Editing a nanobody against the ribonuclease P protein

The surface this nanobody covered was mostly a short helix near the target's N-terminus, where arginines flanked exposed aromatic side chains, plus a neighbouring strand and loop and a lysine from another helix. The target was the protein component of ribonuclease P from Pseudomonadota, and the binder was a 119-residue VHH.

Target: MQRLTKHQRIRTRPEYGRVFNQSKKIHSPHFTLLVHWTMQDQPARLGLIISKKAAPKAVDRNRIKRLVRESFRRQKSLKAADYVVVAKPSVKQLTNQQVLTCLQHLWQRI

Starting nanobody: QVQLVESGGGLVQAGGSLRLSCGASGTILSELTVGWYRQASGKQRELVASIDLDGKTYYADSVKGRFTISRDNAKNTVYLQMNSLKPEDTAVYYCKAYLFKRDDYKQYWGQGTQVTVSS

This is the structural model for those sequences.
Amino acid sequence: MQRLTKHQRIRTRPEYGRVFNQSKKIHSPHFTLLVHWTMQDQPARLGLIISKKAAPKAVDRNRIKRLVRESFRRQKSLKAADYVVVAKPSVKQLTNQQVLTCLQHLWQRI
Amino acid sequence: QVQLVESGGGLVQAGGSLRLSCGASGTILSELTVGWYRQASGKQRELVASIDLDGKTYYADSVKGRFTISRDNAKNTVYLQMNSLKPEDTAVYYCKAYLFKRDDYKQYWGQGTQVTVSS
Repeated sequence: MQRLTKHQRIRTRPEYGRVFNQSKKIHSPHFTLLVHWTMQDQPARLGLIISKKAAPKAVDRNRIKRLVRESFRRQKSLKAADYVVVAKPSVKQLTNQQVLTCLQHLWQRI
Repeated sequence: QVQLVESGGGLVQAGGSLRLSCGASGTILSELTVGWYRQASGKQRELVASIDLDGKTYYADSVKGRFTISRDNAKNTVYLQMNSLKPEDTAVYYCKAYLFKRDDYKQYWGQGTQVTVSS
């Protein structure tokens, strides 16, 4: 199964609000990563902001979402935190491999 | 057009109190995550307090026990009650709101209100 479990997802608007208010921001050319540290006994969780400005076509937004989720799932040692990945408009021009490479570098800068 | 407008700032002696208000037009504050930020001269803007859609609050350690954030949905207003003010609380205070939509977000800032705490 290639999906994240419910415990690995940021699910609600209040949860997103807390991350946006209380986060370390890591900026890169194609993504911004917001990191909100949580209690050490909680799982790392992922939220996505991939807007129509970032990718006008729904098929592209779904592609980017799947790649971000896959990249997150591959990380074996992320600290307990809520992570929000915000895509920038430049992401729509990237291949799958370029997206995964950018995300790998982004995770390494936490 | 969404506008956030802060009011209630001013000059106050140390130990005193002020109540800041953040009013909104063009939006409904009960549908937003709202926070108060402050920026002292020469420093970065910092989060002071926030209130989420469920009414859960957060406070920076420097203001816990002295400041209280609240929301009045009938008046479409968020308040910051500031008690036991100290000179280090001197700053421009900003109201900020986030609206989260499907796969997107918008953010809004007020223009700020000055709070000056004299010794």

All structures, and every verdict on whether binding rose, fell or held, came from computation rather than measurement. Numbering runs sequentially along each chain, not by an antibody scheme. Edits always refer to the nanobody. Each round was compared with the baseline, the best design up to then, and its edits were carried forward only if it became the new baseline.

Round 1. D54I replaced a CDR2 aspartate that rested against target P14. The predicted outcome for binding was a steep decline. No reliable pose emerged, so there were no new contacts to inspect. Isoleucine might seem a natural partner for proline, but this helix also carries arginines, and losing a negative charge beside them was probably costly.

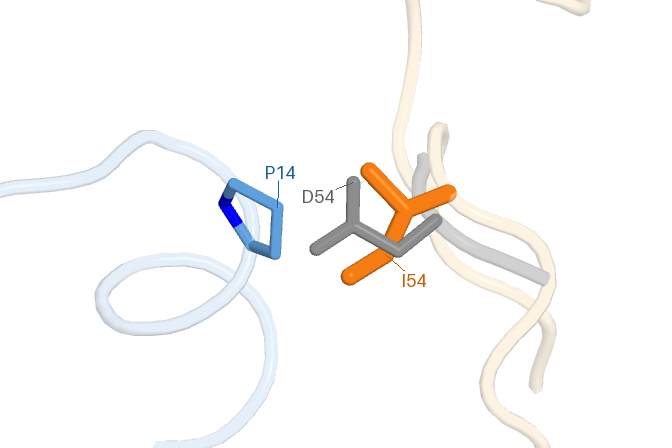
D54I beside target P14, with the old side chain gray, the new one orange and target residues blue. Here and below, any dashes link polar atoms that lie close in one sampled model; a bond that most other predictions lack is treated as absent in the text.

Round 2. Y98I changed a CDR3 tyrosine lying against target F20 and N21. The variant was expected to bind about as well as the baseline, and Y98 stayed. Isoleucine kept the F20 contact and lost N21, suggesting that nonpolar cover for F20 was the main job here.

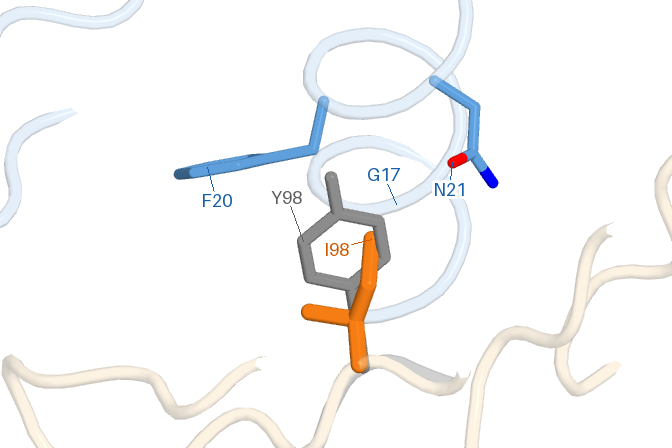
Y98I with target G17, F20 and N21.

Round 3. T33S removed a methyl group from a CDR1 residue that sat on target G17. Predicted affinity improved, and this became the baseline. Serine traded the G17 contact for a hydrogen bond to target N21, perhaps because its hydroxyl could turn more freely toward the amide.

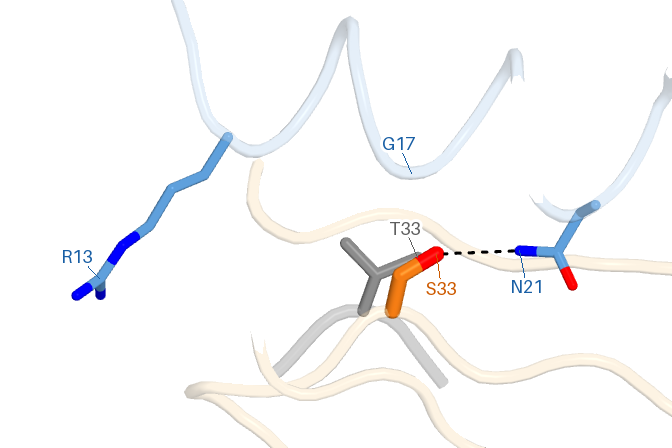
T33S with target R13, G17 and N21.

Round 4. S33N/Y98R/D104R/Y105Q altered that hydrogen-bonding serine and three CDR3 residues: Y98 on target F20 and N21, D104 on S51, and Y105 on F20 and I49. The set produced much weaker predicted binding, with no dependable pose. It removed two rings from F20 and added two arginines facing a basic protein. Either could have hurt, and the four edits could not be separated.

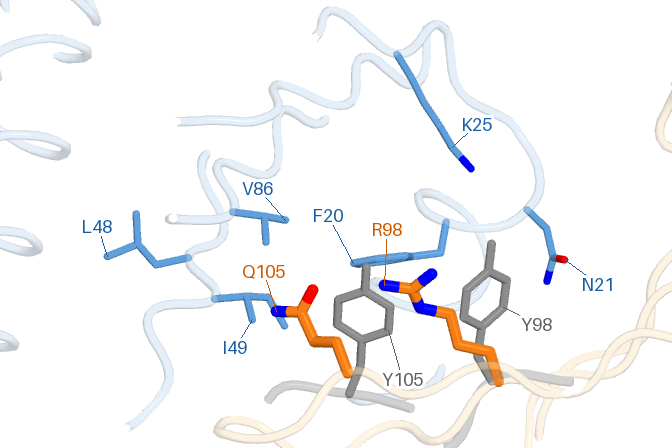
Y98R and Y105Q, laid onto the earlier pose, with target F20, N21, K25, L48, I49 and V86.

Round 5. L29V/D52E/F100I touched all three CDRs. L29 had no steady contact, D52 met target P14 and formed a salt bridge with R18, and F100 covered Y16, G17 and F20 while its backbone bonded to R13. With these edits in, modelled affinity rose sharply, giving a new baseline. V29 stayed off the target. E52 lay along target P14, G17 and R18, hydrogen bonding to the R18 backbone and to N21, while I100 fitted against R13, Y16 and F20. Binder E31 also gained a salt bridge with target R13, and binder K56 no longer crowded the like-charged R18. Longer reach at 52 and less bulk at 100 plausibly helped, though neither was tested alone.

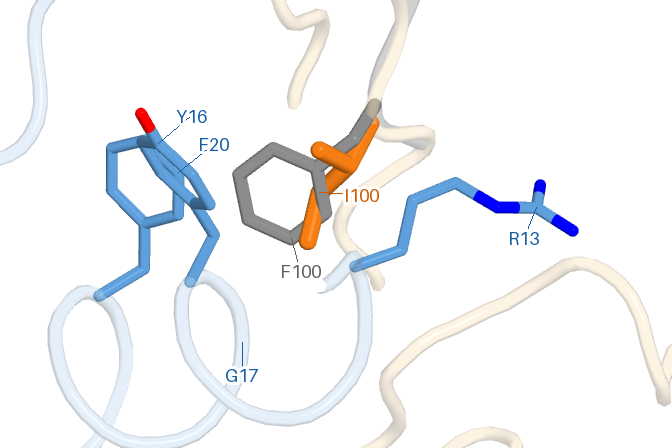
F100I with target R13, Y16, G17 and F20.

Round 6. E31Y/Y98T/I100Y replaced the glutamate paired with target R13, the tyrosine on F20 and N21 (by now also bonded to the F20 backbone), and the isoleucine on R13, Y16 and F20. Predicted recognition of the target was far poorer, and the model found no convincing pose. A lost salt bridge, less cover for F20 and extra bulk at 100 were all possible causes.

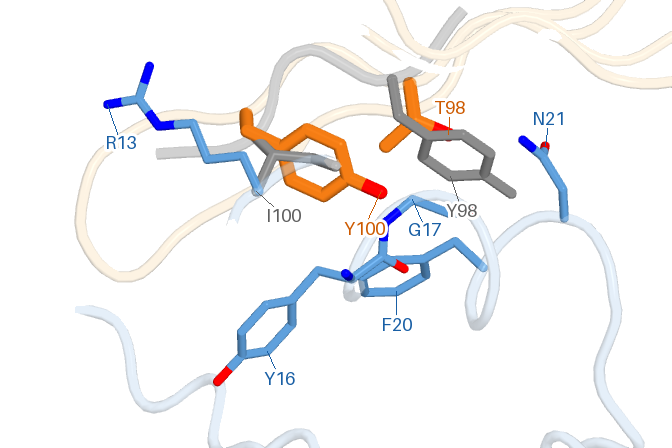
I100Y and Y98T with target R13, Y16, G17, F20 and N21.

Round 7. S33Q/V34I/E52Y changed two residues that hydrogen bonded to target N21, with E52 also lying along P14, G17 and R18, and a valine with no steady contact. The computed outcome was essentially no change, so the baseline stood. Q33 bonded to N21 and the G17 backbone, Y52 covered G17, R18 and N21 and kept a bond to N21, and I34 stayed clear. Elsewhere, binder S50 and Y58 gained hydrogen bonds while binder Y37 lost one and I100 left target Y16. Gains and losses apparently cancelled.

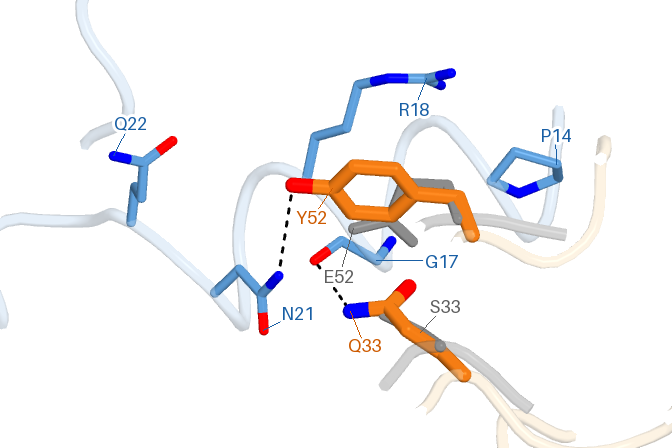
E52Y and S33Q with target P14, G17, R18, N21 and Q22.

Round 8. Y98T/I100L/Y105H changed three residues surrounding target F20, which also touched N21, R13 and Y16, and I49 respectively. The variant was expected to bind much less tightly than the baseline. All three still reached F20, and L100 kept the same partners, but T98 lost N21 and the backbone hydrogen bond, and H105 shifted from I49 to V86. A new bond from binder K96 to the F20 backbone did not compensate. Smaller, more polar side chains probably covered this hydrophobic patch less well.

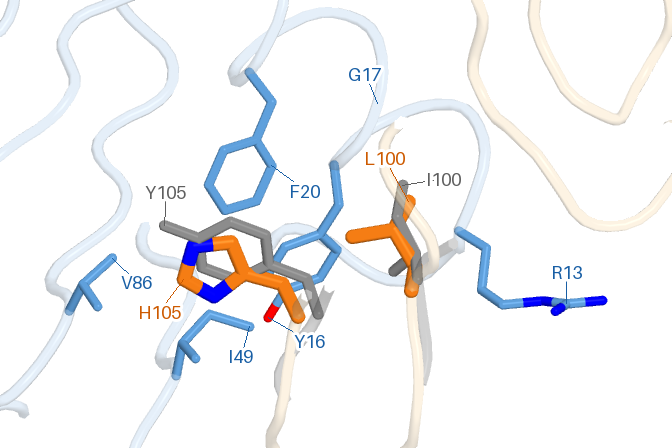
I100L and Y105H with target R13, Y16, G17, F20, I49 and V86.

Round 9. S33Q/E52Y/L53E/K106E again changed the two residues bonded to target N21, along with L53, which leaned on R13, and K106, which had no steady contact. Predicted affinity improved, and all four edits entered the baseline. Q33 rested on target P14 and G17, while Y52 covered G17, R18 and N21 and bonded to Q22. E53 touched P14 and took over the R13 salt bridge from binder E31, though binder K56 was back near R18. E106 made no steady contact. Since the edits at 33 and 52 had brought no gain alongside V34I, the added negative charge was a likely contributor, but no single edit could be credited.

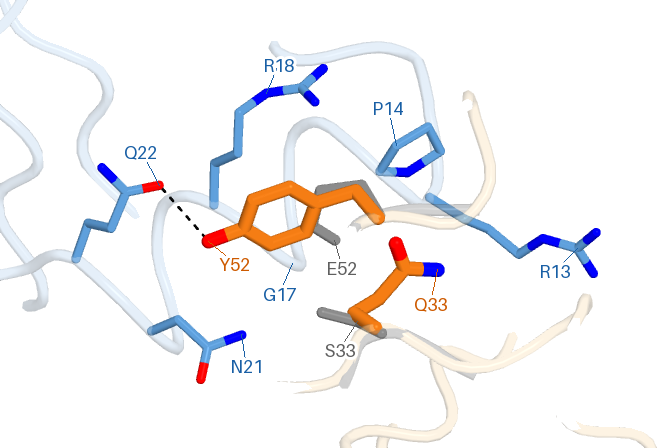
E52Y and S33Q with target R13, P14, G17, R18, N21 and Q22.

Round 10. I100Y enlarged the residue sitting against target R13, Y16 and F20. It produced much weaker modelled binding. Tyrosine kept only R13, binder Y105 shifted toward R13 and Y16, and binder D103 lost its backbone bond with target S51. Phenylalanine had fitted in the starting design, so a ring was not forbidden, but the longer, hydroxyl-tipped one seemed to displace CDR3.

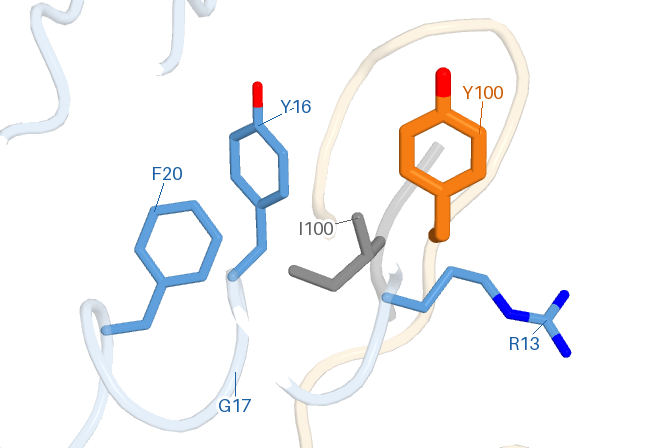
I100Y with target R13, Y16, G17 and F20.

Round 11. I28S/Y52E/E53L/I100F changed I28, which had no steady contact, Y52 on the target helix, E53 paired with R13, and I100 on R13, Y16 and F20. With these in, predicted affinity fell sharply and no trustworthy pose remained. E52, L53 and F100 had each appeared in earlier baselines, so their value probably depended on their neighbours, unless I28S disturbed CDR1.

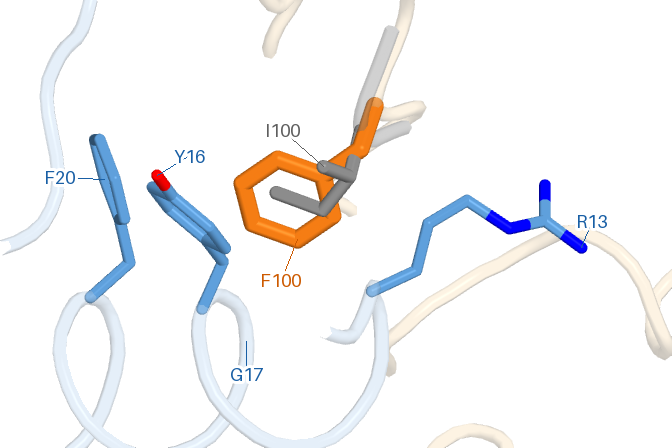
I100F with target R13, Y16, G17 and F20.

Round 12. Y52F/Y98F/I100S/D103L stripped the hydroxyls from tyrosines hydrogen bonded to target Q22 and the F20 backbone, shrank the isoleucine on Y16 and F20, and removed an aspartate paired with K65. Computed recognition was far poorer. The nanobody took a different pose, with F52 on target R18 but CDR3 moved to the region from H36 to M39. Losing several anchors at once probably released the loop from its site.

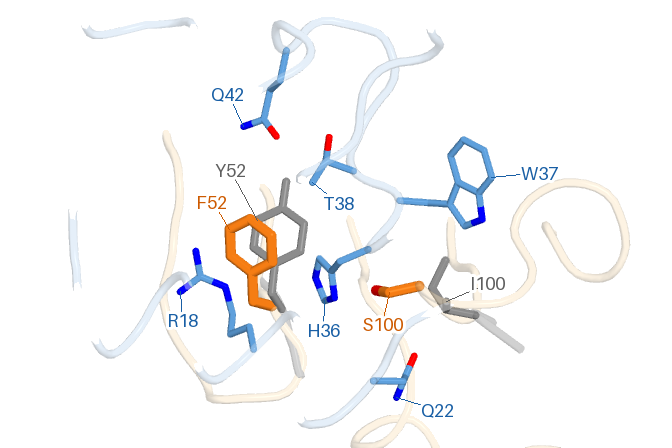
Y52F and I100S, with the old binder laid onto the new pose, beside target R18, Q22, H36, W37, T38 and Q42.

Round 13. D103S changed a CDR3 residue with two roles, a backbone hydrogen bond to target S51 and a salt bridge with K65. The predicted outcome was a decline. Serine kept the backbone bond and lost the salt bridge, which was good evidence that the charge itself contributed.

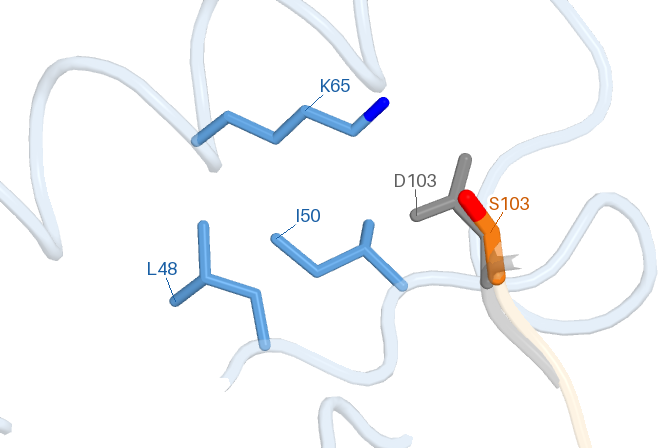
D103S with target L48, I50 and K65.

Round 14. Y52R replaced the tyrosine that covered target G17, R18 and N21 and bonded to Q22. The variant was expected to bind far less tightly than the baseline, and it gave no reliable pose. Aspartate, glutamate and tyrosine had all been accommodated here, so repulsion from target R18 was the likely problem.

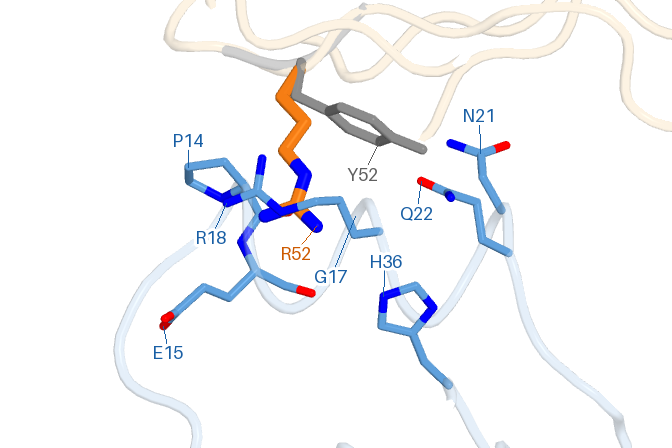
Y52R, laid onto the earlier pose, with target P14, E15, G17, R18, N21, Q22 and H36.

Round 15. D54F replaced an aspartate that, in this baseline, both touched target P14 and formed a salt bridge with R18. Predicted affinity worsened greatly, with no credible pose. As with D54I, a bulky hydrophobic group apparently could not stand in for a small acid beside this basic helix.

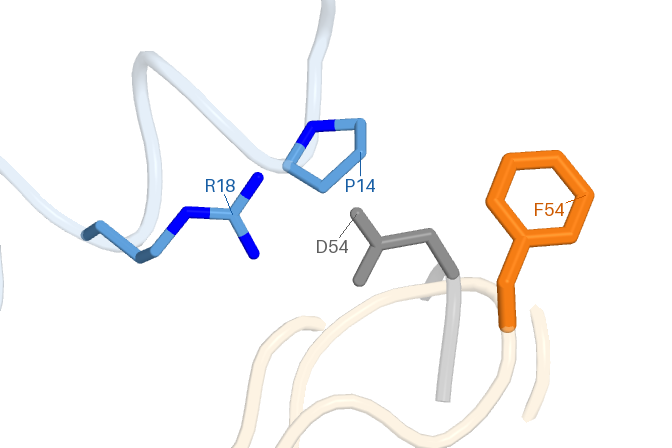
D54F with target P14 and R18.

Round 16. V34Y/Y98F/I100L/D104E changed V34, which only grazed target N21, Y98 on F20 and N21, I100 on R13, Y16 and F20, and D104 on S51. The combination produced weaker predicted binding. Y34 and E104 kept the old contacts. F98 slid toward target Y16 and G17, staying on F20 but losing its backbone bond, while L100 left F20 and binder D103 lost its bond with S51. Binder E31 regained its salt bridge with R13, which evidently did not offset the shift in CDR3.

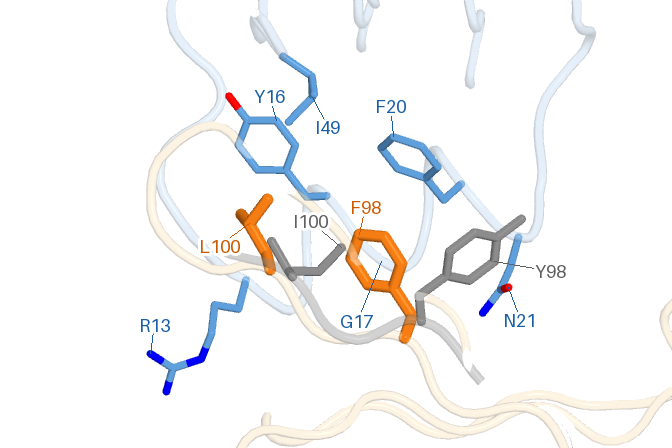
Y98F and I100L with target R13, Y16, G17, F20, N21 and I49.

Round 17. Y52S/D54E/Y58A/Y98F altered Y52 on the target helix, D54 on P14 and R18, Y58 on Q22, and Y98 on F20 and N21. With these edits, modelled affinity fell a long way and no pose could be trusted. Removing two CDR2 rings probably cost much of the contact around target Q22, so this said little about D54E alone.

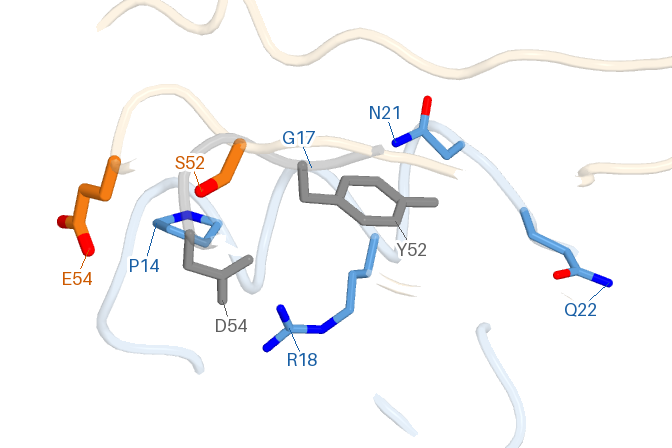
Y52S and D54E with target P14, G17, R18, N21 and Q22.

The best design overall came from round 9. It carried L29V/T33Q/D52Y/L53E/F100I/K106E relative to the start, was predicted to bind far better, and had a confidently modelled interface.

Final nanobody: QVQLVESGGGLVQAGGSLRLSCGASGTIVSELQVGWYRQASGKQRELVASIYEDGKTYYADSVKGRFTISRDNAKNTVYLQMNSLKPEDTAVYYCKAYLIKRDDYEQYWGQGTQVTVSS

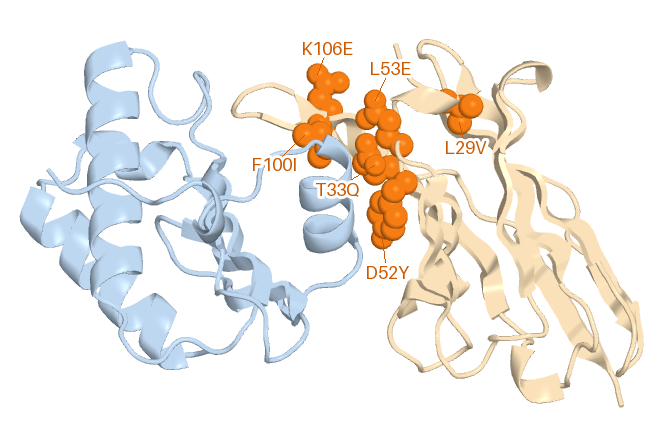
The final complex, with the target pale blue, the binder pale orange and side chains that differ from the start as orange spheres.

Taken together, the predictions favored acids facing the target's basic residues: binder E53 at R13, D54 at R18 and D103 at K65. Single edits supported the last two, while E53 arrived in a group. Around target Y16, F20 and I49 they favored nonpolar cover from binder Y98, I100 and Y105. Position 98 accepted isoleucine in the starting design, position 100 did best in designs with compact isoleucine, and 105 was never tested alone.

Along target G17 to Q22, the models favored side chains that could lie against the helix or hydrogen bond to it: serine or glutamine at binder 33, and glutamate or tyrosine at 52, supported by Y58 and framework Y37 and L47. They argued against arginine at 52, bulky hydrophobic residues at 54, tyrosine at 100, removing the charge at 103, and making several of the residues around target F20 more polar at once.